These notes follow an antibody Fv, a paired heavy and light variable domain, set against FliW, a flagellar assembly factor from Clostridia. The structures and the outcomes here were all computed; none was measured at the bench. Residues are numbered straight along each chain as shown, not by an antibody numbering scheme.

Target, FliW: MKIKTKFFGEIEVEEKQIINFVEGIPGFPEYERYVLINDEEVGFTFLQSIDEWSLCFITLPPATIVGDYSFDLSDEAVEKLELEKPEDAITLAILNIPEDFKKMTANLRAPIVINVKNNKGIQELLDGDNYSMKHQVFKGDV

Starting design, heavy chain then light chain: VH: EVQLVESGGGLVQPGGSLRLSCAASGFILSMYPMNWVRQAPGKGLEWVGFIAKGSTYKTTEYSTSVKGRFTISRDNSKNTLYLQMNSLRAEDTAVYYCARDGYYGPMEFWGQGTLVTVSS VL: DIQMTQSPSSLSASVGDRVTITCRASSSESLKHWYQQKPGKAPKLLIYDISNLASGVPSRFSGSGSGTDYTLTISSLQPEDFATYYCQQRYVSTFTFGQGTKLEIK

Co-folded model of the target and the binder:
Amino acid sequence: MKIKTKFFGEIEVEEKQIINFVEGIPGFPEYERYVLINDEEVGFTFLQSIDEWSLCFITLPPATIVGDYSFDLSDEAVEKLELEKPEDAITLAILNIPEDFKKMTANLRAPIVINVKNNKGIQELLDGDNYSMKHQVFKGDV
Amino acid sequence: EVQLVESGGGLVQPGGSLRLSCAASGFILSMYPMNWVRQAPGKGLEWVGFIAKGSTYKTTEYSTSVKGRFTISRDNSKNTLYLQMNSLRAEDTAVYYCARDGYYGPMEFWGQGTLVTVSS
Amino acid sequence: DIQMTQSPSSLSASVGDRVTITCRASSSESLKHWYQQKPGKAPKLLIYDISNLASGVPSRFSGSGSGTDYTLTISSLQPEDFATYYCQQRYVSTFTFGQGTKLEIK
């Protein structure tokens, strides 16, 4: 199927690639269907809405940002994802990329979680304050 | 710092060809969608064409005024964007800018431009 | 190509004046932006997605709009604001600029 995208123009994707966010992503509840587009240039993963071309979240795996990223999914999240095994889930942190690339932040407190066996996704808000919603990806280096 | 430097402009006859270059520094060119925009002397801005960020999809798009005559490409090893202009016409006379699209959709960084004059 | 209507085409104003420039886009679903261009210089991003100020843009600049109509406002004009202003819309991989508004000192 052909979809319109924010960064790649109009592209062809397969229906089996569609990820369903039954409740959407917070702030965008009406948009439930997304695809992942991997960028091998820098390792970004683009979570692109198939219904709104300008809606695209840029993500990285949290482990590439902080080495010991770990959390327990809530019982509600496990049920919504129909998750059978922990290894069936992948986790993505949404990035905020300002004009100054060095000021990039990642939302480590509300990861995207996707069950790769059924392509269901949620955004999970983690309890406590172990992780920041605006974690600086690059510590000031100059 | 982000910098874009256009080159390759000059005088060319109608029907001729010219290749413009846009050298990028301070960022990886293929990470961003890129545009060419032109401005005829004393006139407004006119979008010329778009190339998507680097991927296997290789998406390009052109304004109707240049489609079929102009081709956008890039060479990632040289961090350089190109505009191949064929079958040039007098109305193609303009300063040509390359511009980097931001992750929010606007053209956030621009080069200083290179002048193309199409005249017999 | 998609059409845009930008008005006025030129405007004379004094330092300290409030100035408003208007664009009509062809689609409510496009992303909508404003650029400033001074003579002999490349354009500079001013406002993106209707109302967001680009980095380093003074707060006297603001944008608003809904649907197809959107505006640029300068609340108190400064000497450095005399320039040509362009609106622009983007839909996927297609882009269109307004014809420009030349803002001149009175």

In the starting model, the antibody sat across strands and loops of FliW. Heavy-chain K53, in CDR-H2, lay against target F7, F8 and F46, shared a backbone-to-backbone hydrogen bond with F7, and formed a salt bridge with D39. Nearby, heavy-chain S55 and Y57 touched F8, and the side chain of T59 bonded to the F8 backbone. From CDR-H3, Y103 packed on F7, I58 and I97, while Y104 bonded to N96 and to the backbone of I97. The light chain covered the other side, with L31, R90, Y91 and V92 gathered around target W53. Heavy-chain E108 sat close to target E99, two negative charges facing each other. This was the first working design.

Trial 1 took light-chain E29, in CDR-L1, and made the mutation E29K. In terms of binding the target, E29K presumably made the binder far inferior to the working design. E29 had held W53 through a hydrogen bond from its own backbone. With lysine there, that bond was gone and only a faint contact with W53 remained. Across the interface, heavy-chain S55 lost its packing on F8, T59 its bond to the F8 backbone, and Y104 its bond to N96; Y57 gained a contact with I37. The swap reversed the side chain's charge, but no charged partner appeared in the model, so the size of the drop was not explained. E29 stayed.

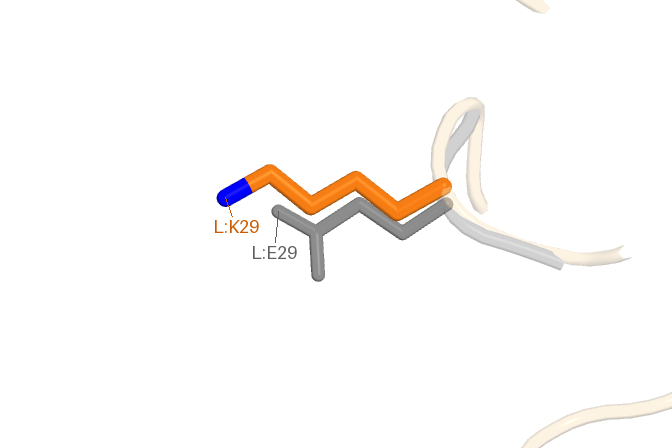
Light-chain E29K in close-up, with the old side chain in gray and the new one in orange; target residues are blue where drawn, but none lies close enough to appear here. In every panel, a dashed line is a polar contact in that particular model; the text follows the consensus of the predictions, so the two can differ.

Trial 2 moved to the heart of CDR-H3 with heavy-chain Y103L. With Y103L, the binder was predicted to grip the target about the same. Tyrosine had packed on F7, I58 and I97, and its backbone had bonded to K6. Leucine kept all of that packing but lost the backbone bond. Heavy-chain S55 also let go of F8, Y57 reached I37, and E108 no longer sat close to E99. The likely reason for the tie is that leucine, also largely nonpolar, still suited this greasy pocket. A tie did not displace the working design, so Y103 stayed.

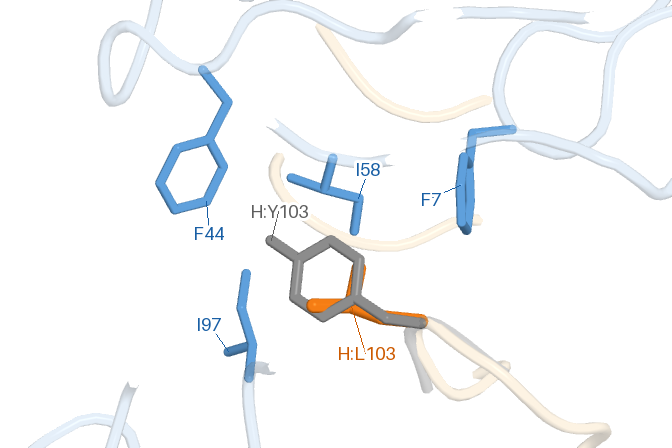
Heavy-chain Y103L in close-up, with target residues F7, F44, I58 and I97.

Trial 3 returned to CDR-L1 with light-chain L31Y. Against the working design, L31Y was predicted to leave a much poorer binder. L31 had packed on W53 and S54 of the target. For the tyrosine variant, the model could not settle on a trustworthy placement, so there were no new contacts to read. Tyrosine is bulkier than leucine and carries a polar hydroxyl, and it may simply have fitted badly here, though the model could not show how. L31 stayed.

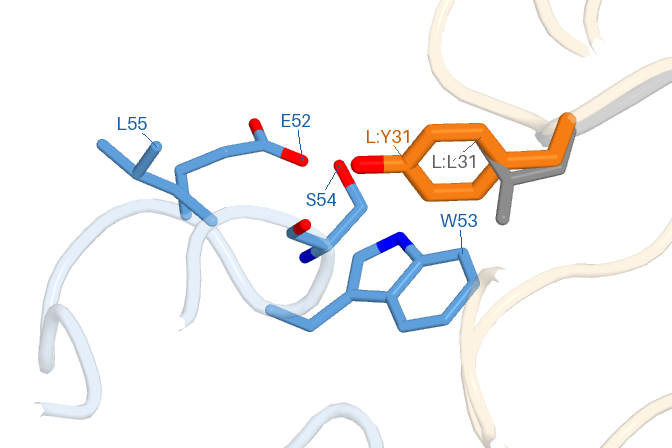
Light-chain L31Y in close-up, the variant laid onto the earlier design's pose, with target residues E52, W53, S54 and L55.

Trial 4 changed light-chain V92, in CDR-L3, to histidine: V92H. The V92H variant was likely to bind the target far less avidly than the working design. V92 had packed on K4, G9 and W53, a snug spot for a small nonpolar side chain. Again the model offered no reliable placement for the variant. Histidine is larger and more polar than valine, which may be why it was poorly tolerated. V92 stayed.

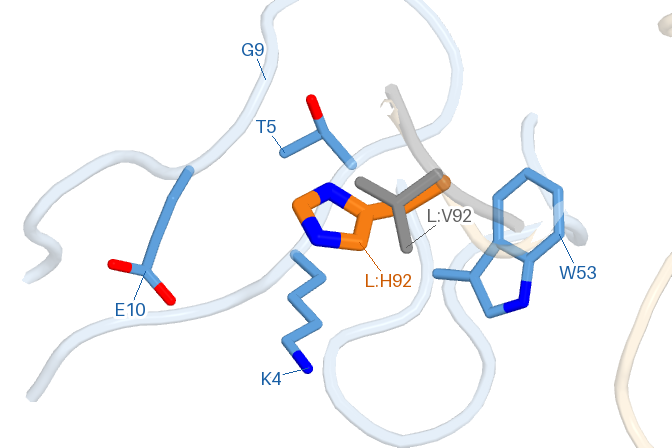
Light-chain V92H in close-up, with target residues K4, T5, G9, E10 and W53.

Trial 5 tested heavy-chain S30K, in CDR-H1. When it came to S30K, predicted binding to the target got much worse. The serine had touched target E41 and formed a hydrogen bond with it. The lysine still touched E41 and added a salt bridge, as opposite charges should, and heavy-chain S55 also bonded to E41. Elsewhere, K53 lost its backbone bond with F7, S55 its packing on F8, and Y104 its bond to the I97 backbone. One reading is that the new charge pair did not repay those losses. S30 stayed.

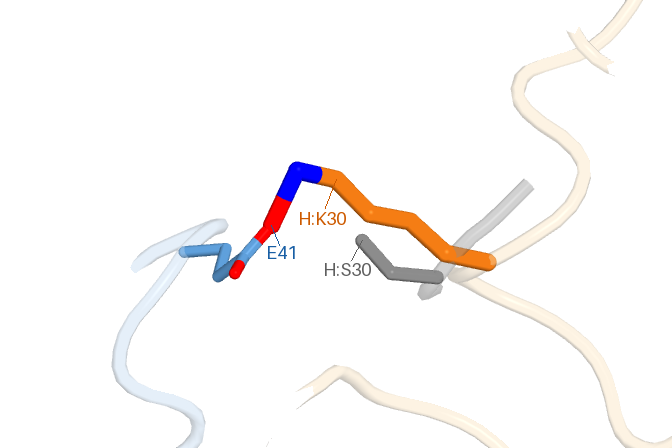
Heavy-chain S30K in close-up, with target residue E41.

Trial 6 went to CDR-H2, where heavy-chain T56 had no steady contact with the target, and made it arginine: T56R. In terms of binding the target, T56R presumably made the binder superior to the working design, by a plain margin. Yet the arginine had no steady contact of its own either. The gains showed up in CDR-H3, where Y103 now packed on F46 and Y104 on N96. Those contacts hardly explain the result; a positive charge near the target's acidic D39 and E41 may have helped from a distance. T56R was carried forward, and the working design now had R56.

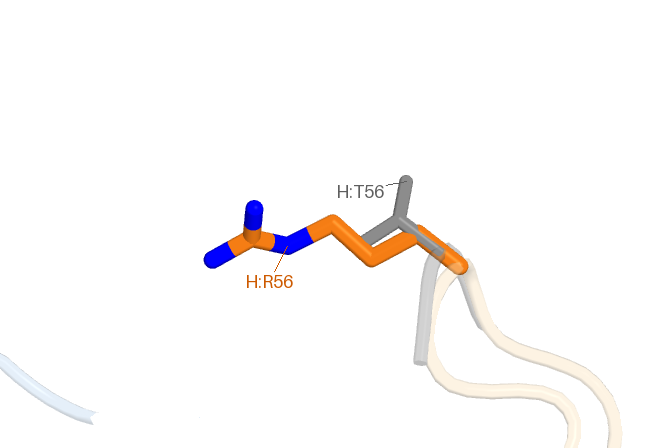
Heavy-chain T56R in close-up; no target residue lies close enough to be drawn.

Trial 7 repeated light-chain E29K, this time on the design carrying R56. With E29K, the binder was again predicted to grip the target far worse. The native glutamate's backbone bond to W53 was still there before the change, and for the lysine variant the model gave no dependable placement. The contacts therefore could not say why, but the same swap had now failed by a wide margin in two backgrounds. E29 stayed.

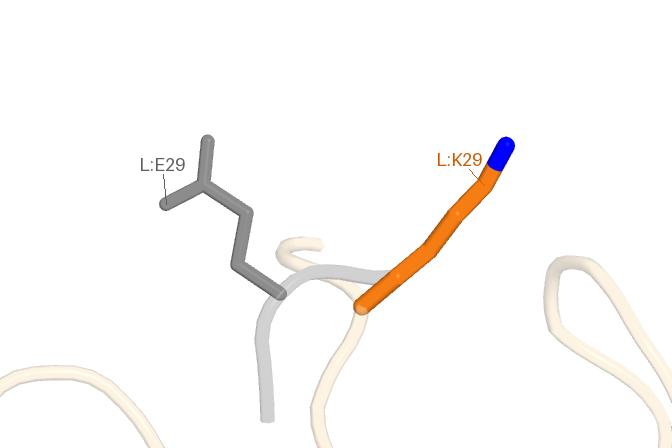
Light-chain E29K in close-up, the variant laid onto the earlier design's pose; no target residue lies close enough to be drawn.

Trial 8 changed heavy-chain S55, in CDR-H2, to methionine: S55M. Against the working design, S55M was predicted to leave a much poorer binder. The small serine had packed on F8. The methionine found no steady contact at all, and its neighbors suffered: T59 lost both its bond to the F8 backbone and its packing on G9, and Y104 lost its packing on I97. A likely reason is size, with the longer side chain crowding a place that suited a small one. S55 stayed.

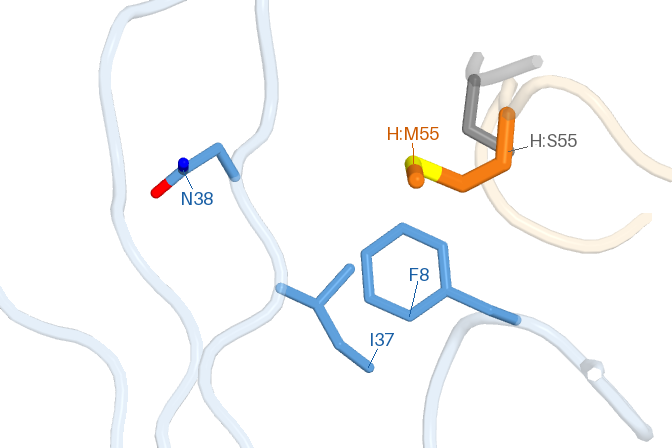
Heavy-chain S55M in close-up, with target residues F8, I37 and N38.

Trial 9 addressed heavy-chain E108, in CDR-H3, with E108K. The E108K variant was likely to bind the target less avidly than the working design. On paper the chemistry looked good: the glutamate had faced target E99 with a like charge, whereas the lysine packed on E99 and made a salt bridge with it. Heavy-chain S55 also gained bonds to E41. Against that, S55 lost its packing on F8, and F109 its packing on E99. The contacts do not clearly account for the loss. E108 stayed.

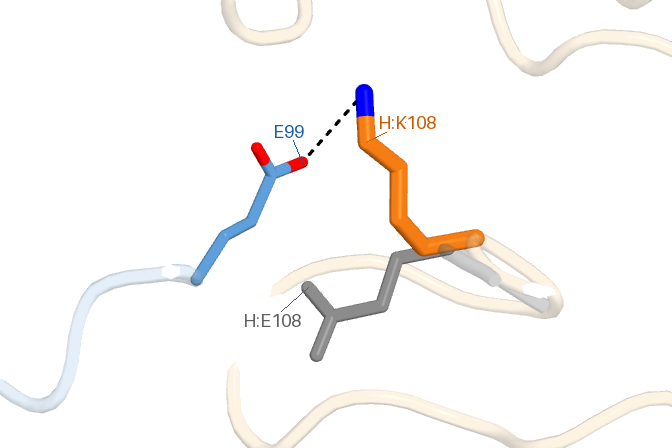
Heavy-chain E108K in close-up, with target residue E99.

Trial 10 replaced the CDR-H2 lysine with methionine: heavy-chain K53M. When it came to K53M, predicted binding to the target got much better. The lysine had packed on F7, F8 and F46 and paired with D39. The methionine gave up that salt bridge but kept the backbone bond with F7 and the packing on all three phenylalanines, and added V42. Around it, S55 left F8 for E41 and made a backbone bond to D39, while the side chain of R56 now bonded to the N38 backbone. Y103 lost F46, and Y104 lost N96. The probable reason is that a nonpolar side chain suits this greasy patch better than a charged one. K53M was carried forward alongside R56.

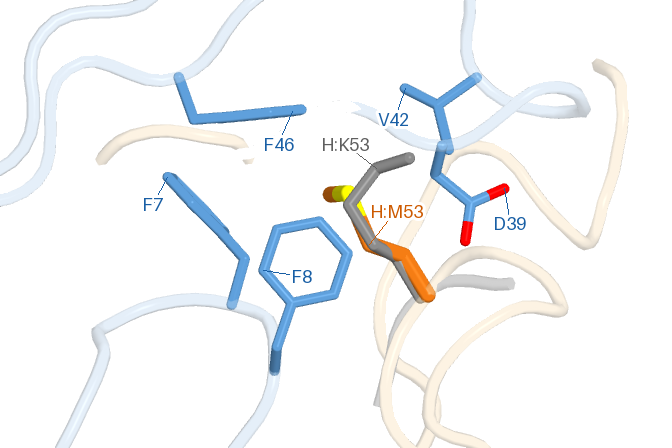
Heavy-chain K53M in close-up, with target residues F7, F8, D39, V42 and F46.

Trial 11 tried heavy-chain F109L, near the end of CDR-H3. In terms of binding the target, F109L presumably made the binder on par with the working design. F109 had packed on E99; the leucine made no steady contact. Light-chain Y91 gained a hydrogen bond to K4. The likely lesson is that the phenylalanine's contact with a charged residue had been worth little. F109 stayed.

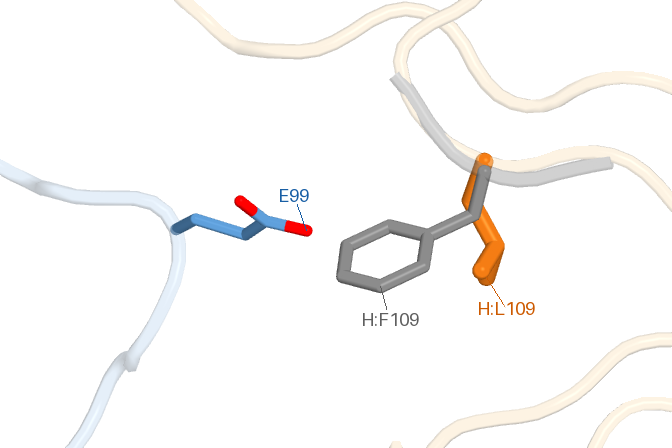
Heavy-chain F109L in close-up, with target residue E99.

Trial 12 changed light-chain S55, in CDR-L2, to phenylalanine: S55F. With S55F, the binder was predicted to grip the target about the same. The serine had only a faint contact with E99, and the phenylalanine packed on it properly. That extra contact brought no visible benefit, perhaps because an aromatic ring gains little from a charged neighbor. Light-chain S55 stayed.

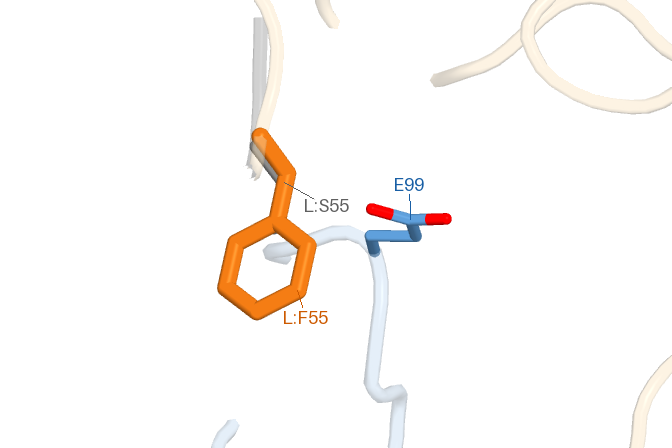
Light-chain S55F in close-up, with target residue E99.

Trial 13 shortened a CDR-L3 side chain with light-chain R90N. Against the working design, R90N was predicted to leave the binder essentially unchanged. The arginine's side chain had bonded to the K6 backbone and packed on W53. The asparagine lost the bond and kept only a slight touch on W53. Since so much contact went at no predicted cost, the arginine was probably contributing little overall. R90 stayed.

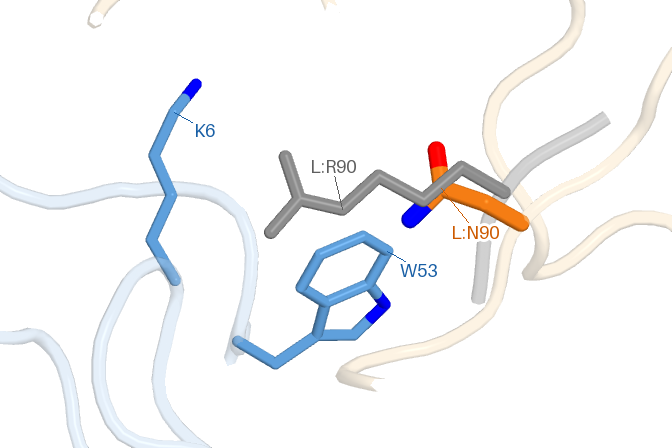
Light-chain R90N in close-up, with target residues K6 and W53.

Trial 14 revisited heavy-chain position 53, now methionine, with M53S. The M53S variant was likely to bind the target less avidly than the working design. The methionine had packed on F7, F8, V42 and F46 and shared a backbone bond with F7. The serine barely reached F7, F8 and V42, and the bond was gone. Y103 lost its backbone bond to K6 and Y104 its bond to the I97 backbone, though Y103 regained F46, and light-chain S55 and Y91 picked up contacts with E99 and K4. Serine was probably too small and too polar to fill the patch. M53 stayed.

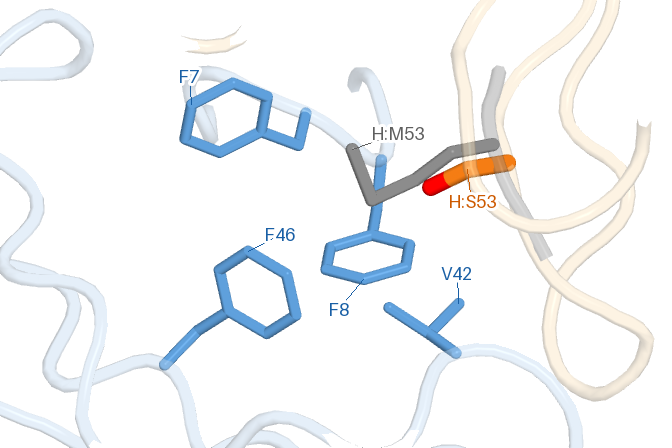
Heavy-chain M53S in close-up, with target residues F7, F8, V42 and F46.

The best design overall was therefore the start plus heavy-chain T56R and K53M, predicted to bind far better than the starting design.

Final design, heavy chain then light chain: VH: EVQLVESGGGLVQPGGSLRLSCAASGFILSMYPMNWVRQAPGKGLEWVGFIAMGSRYKTTEYSTSVKGRFTISRDNSKNTLYLQMNSLRAEDTAVYYCARDGYYGPMEFWGQGTLVTVSS VL: DIQMTQSPSSLSASVGDRVTITCRASSSESLKHWYQQKPGKAPKLLIYDISNLASGVPSRFSGSGSGTDYTLTISSLQPEDFATYYCQQRYVSTFTFGQGTKLEIK

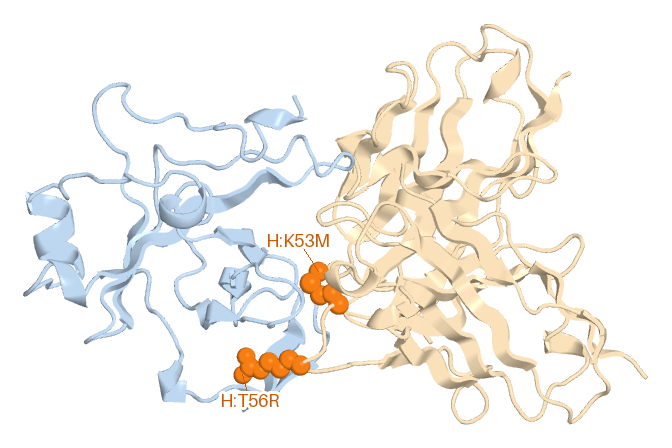
The whole final complex, with the target in pale blue, the binder in pale orange, and the side chains that differ from the start shown as orange spheres.

Taken together, the predictions favored a binder that meets FliW's greasy patch of F7, F8, V42 and F46 with a nonpolar side chain at heavy-chain 53: methionine did better there than either lysine or serine. Arginine at heavy-chain 56 was favored too, though its reason was less certain, since its bond to N38 appeared only once M53 was in place. Heavy-chain 103 needed a side chain that packs on F7, I58 and I97, and tyrosine and leucine served equally. Heavy-chain 55 was best kept small. Around W53, the predictions favored keeping light-chain L31 and V92 nonpolar, without the larger, more polar replacements tried, and leaving E29 alone. Heavy-chain F109 and light-chain S55 and R90 tolerated the changes tested. The main caution concerned charge: lysines at heavy-chain 30 and 108 both formed salt bridges with target acids, yet both were predicted to weaken binding. A new charge pair was no guarantee of a better binder here.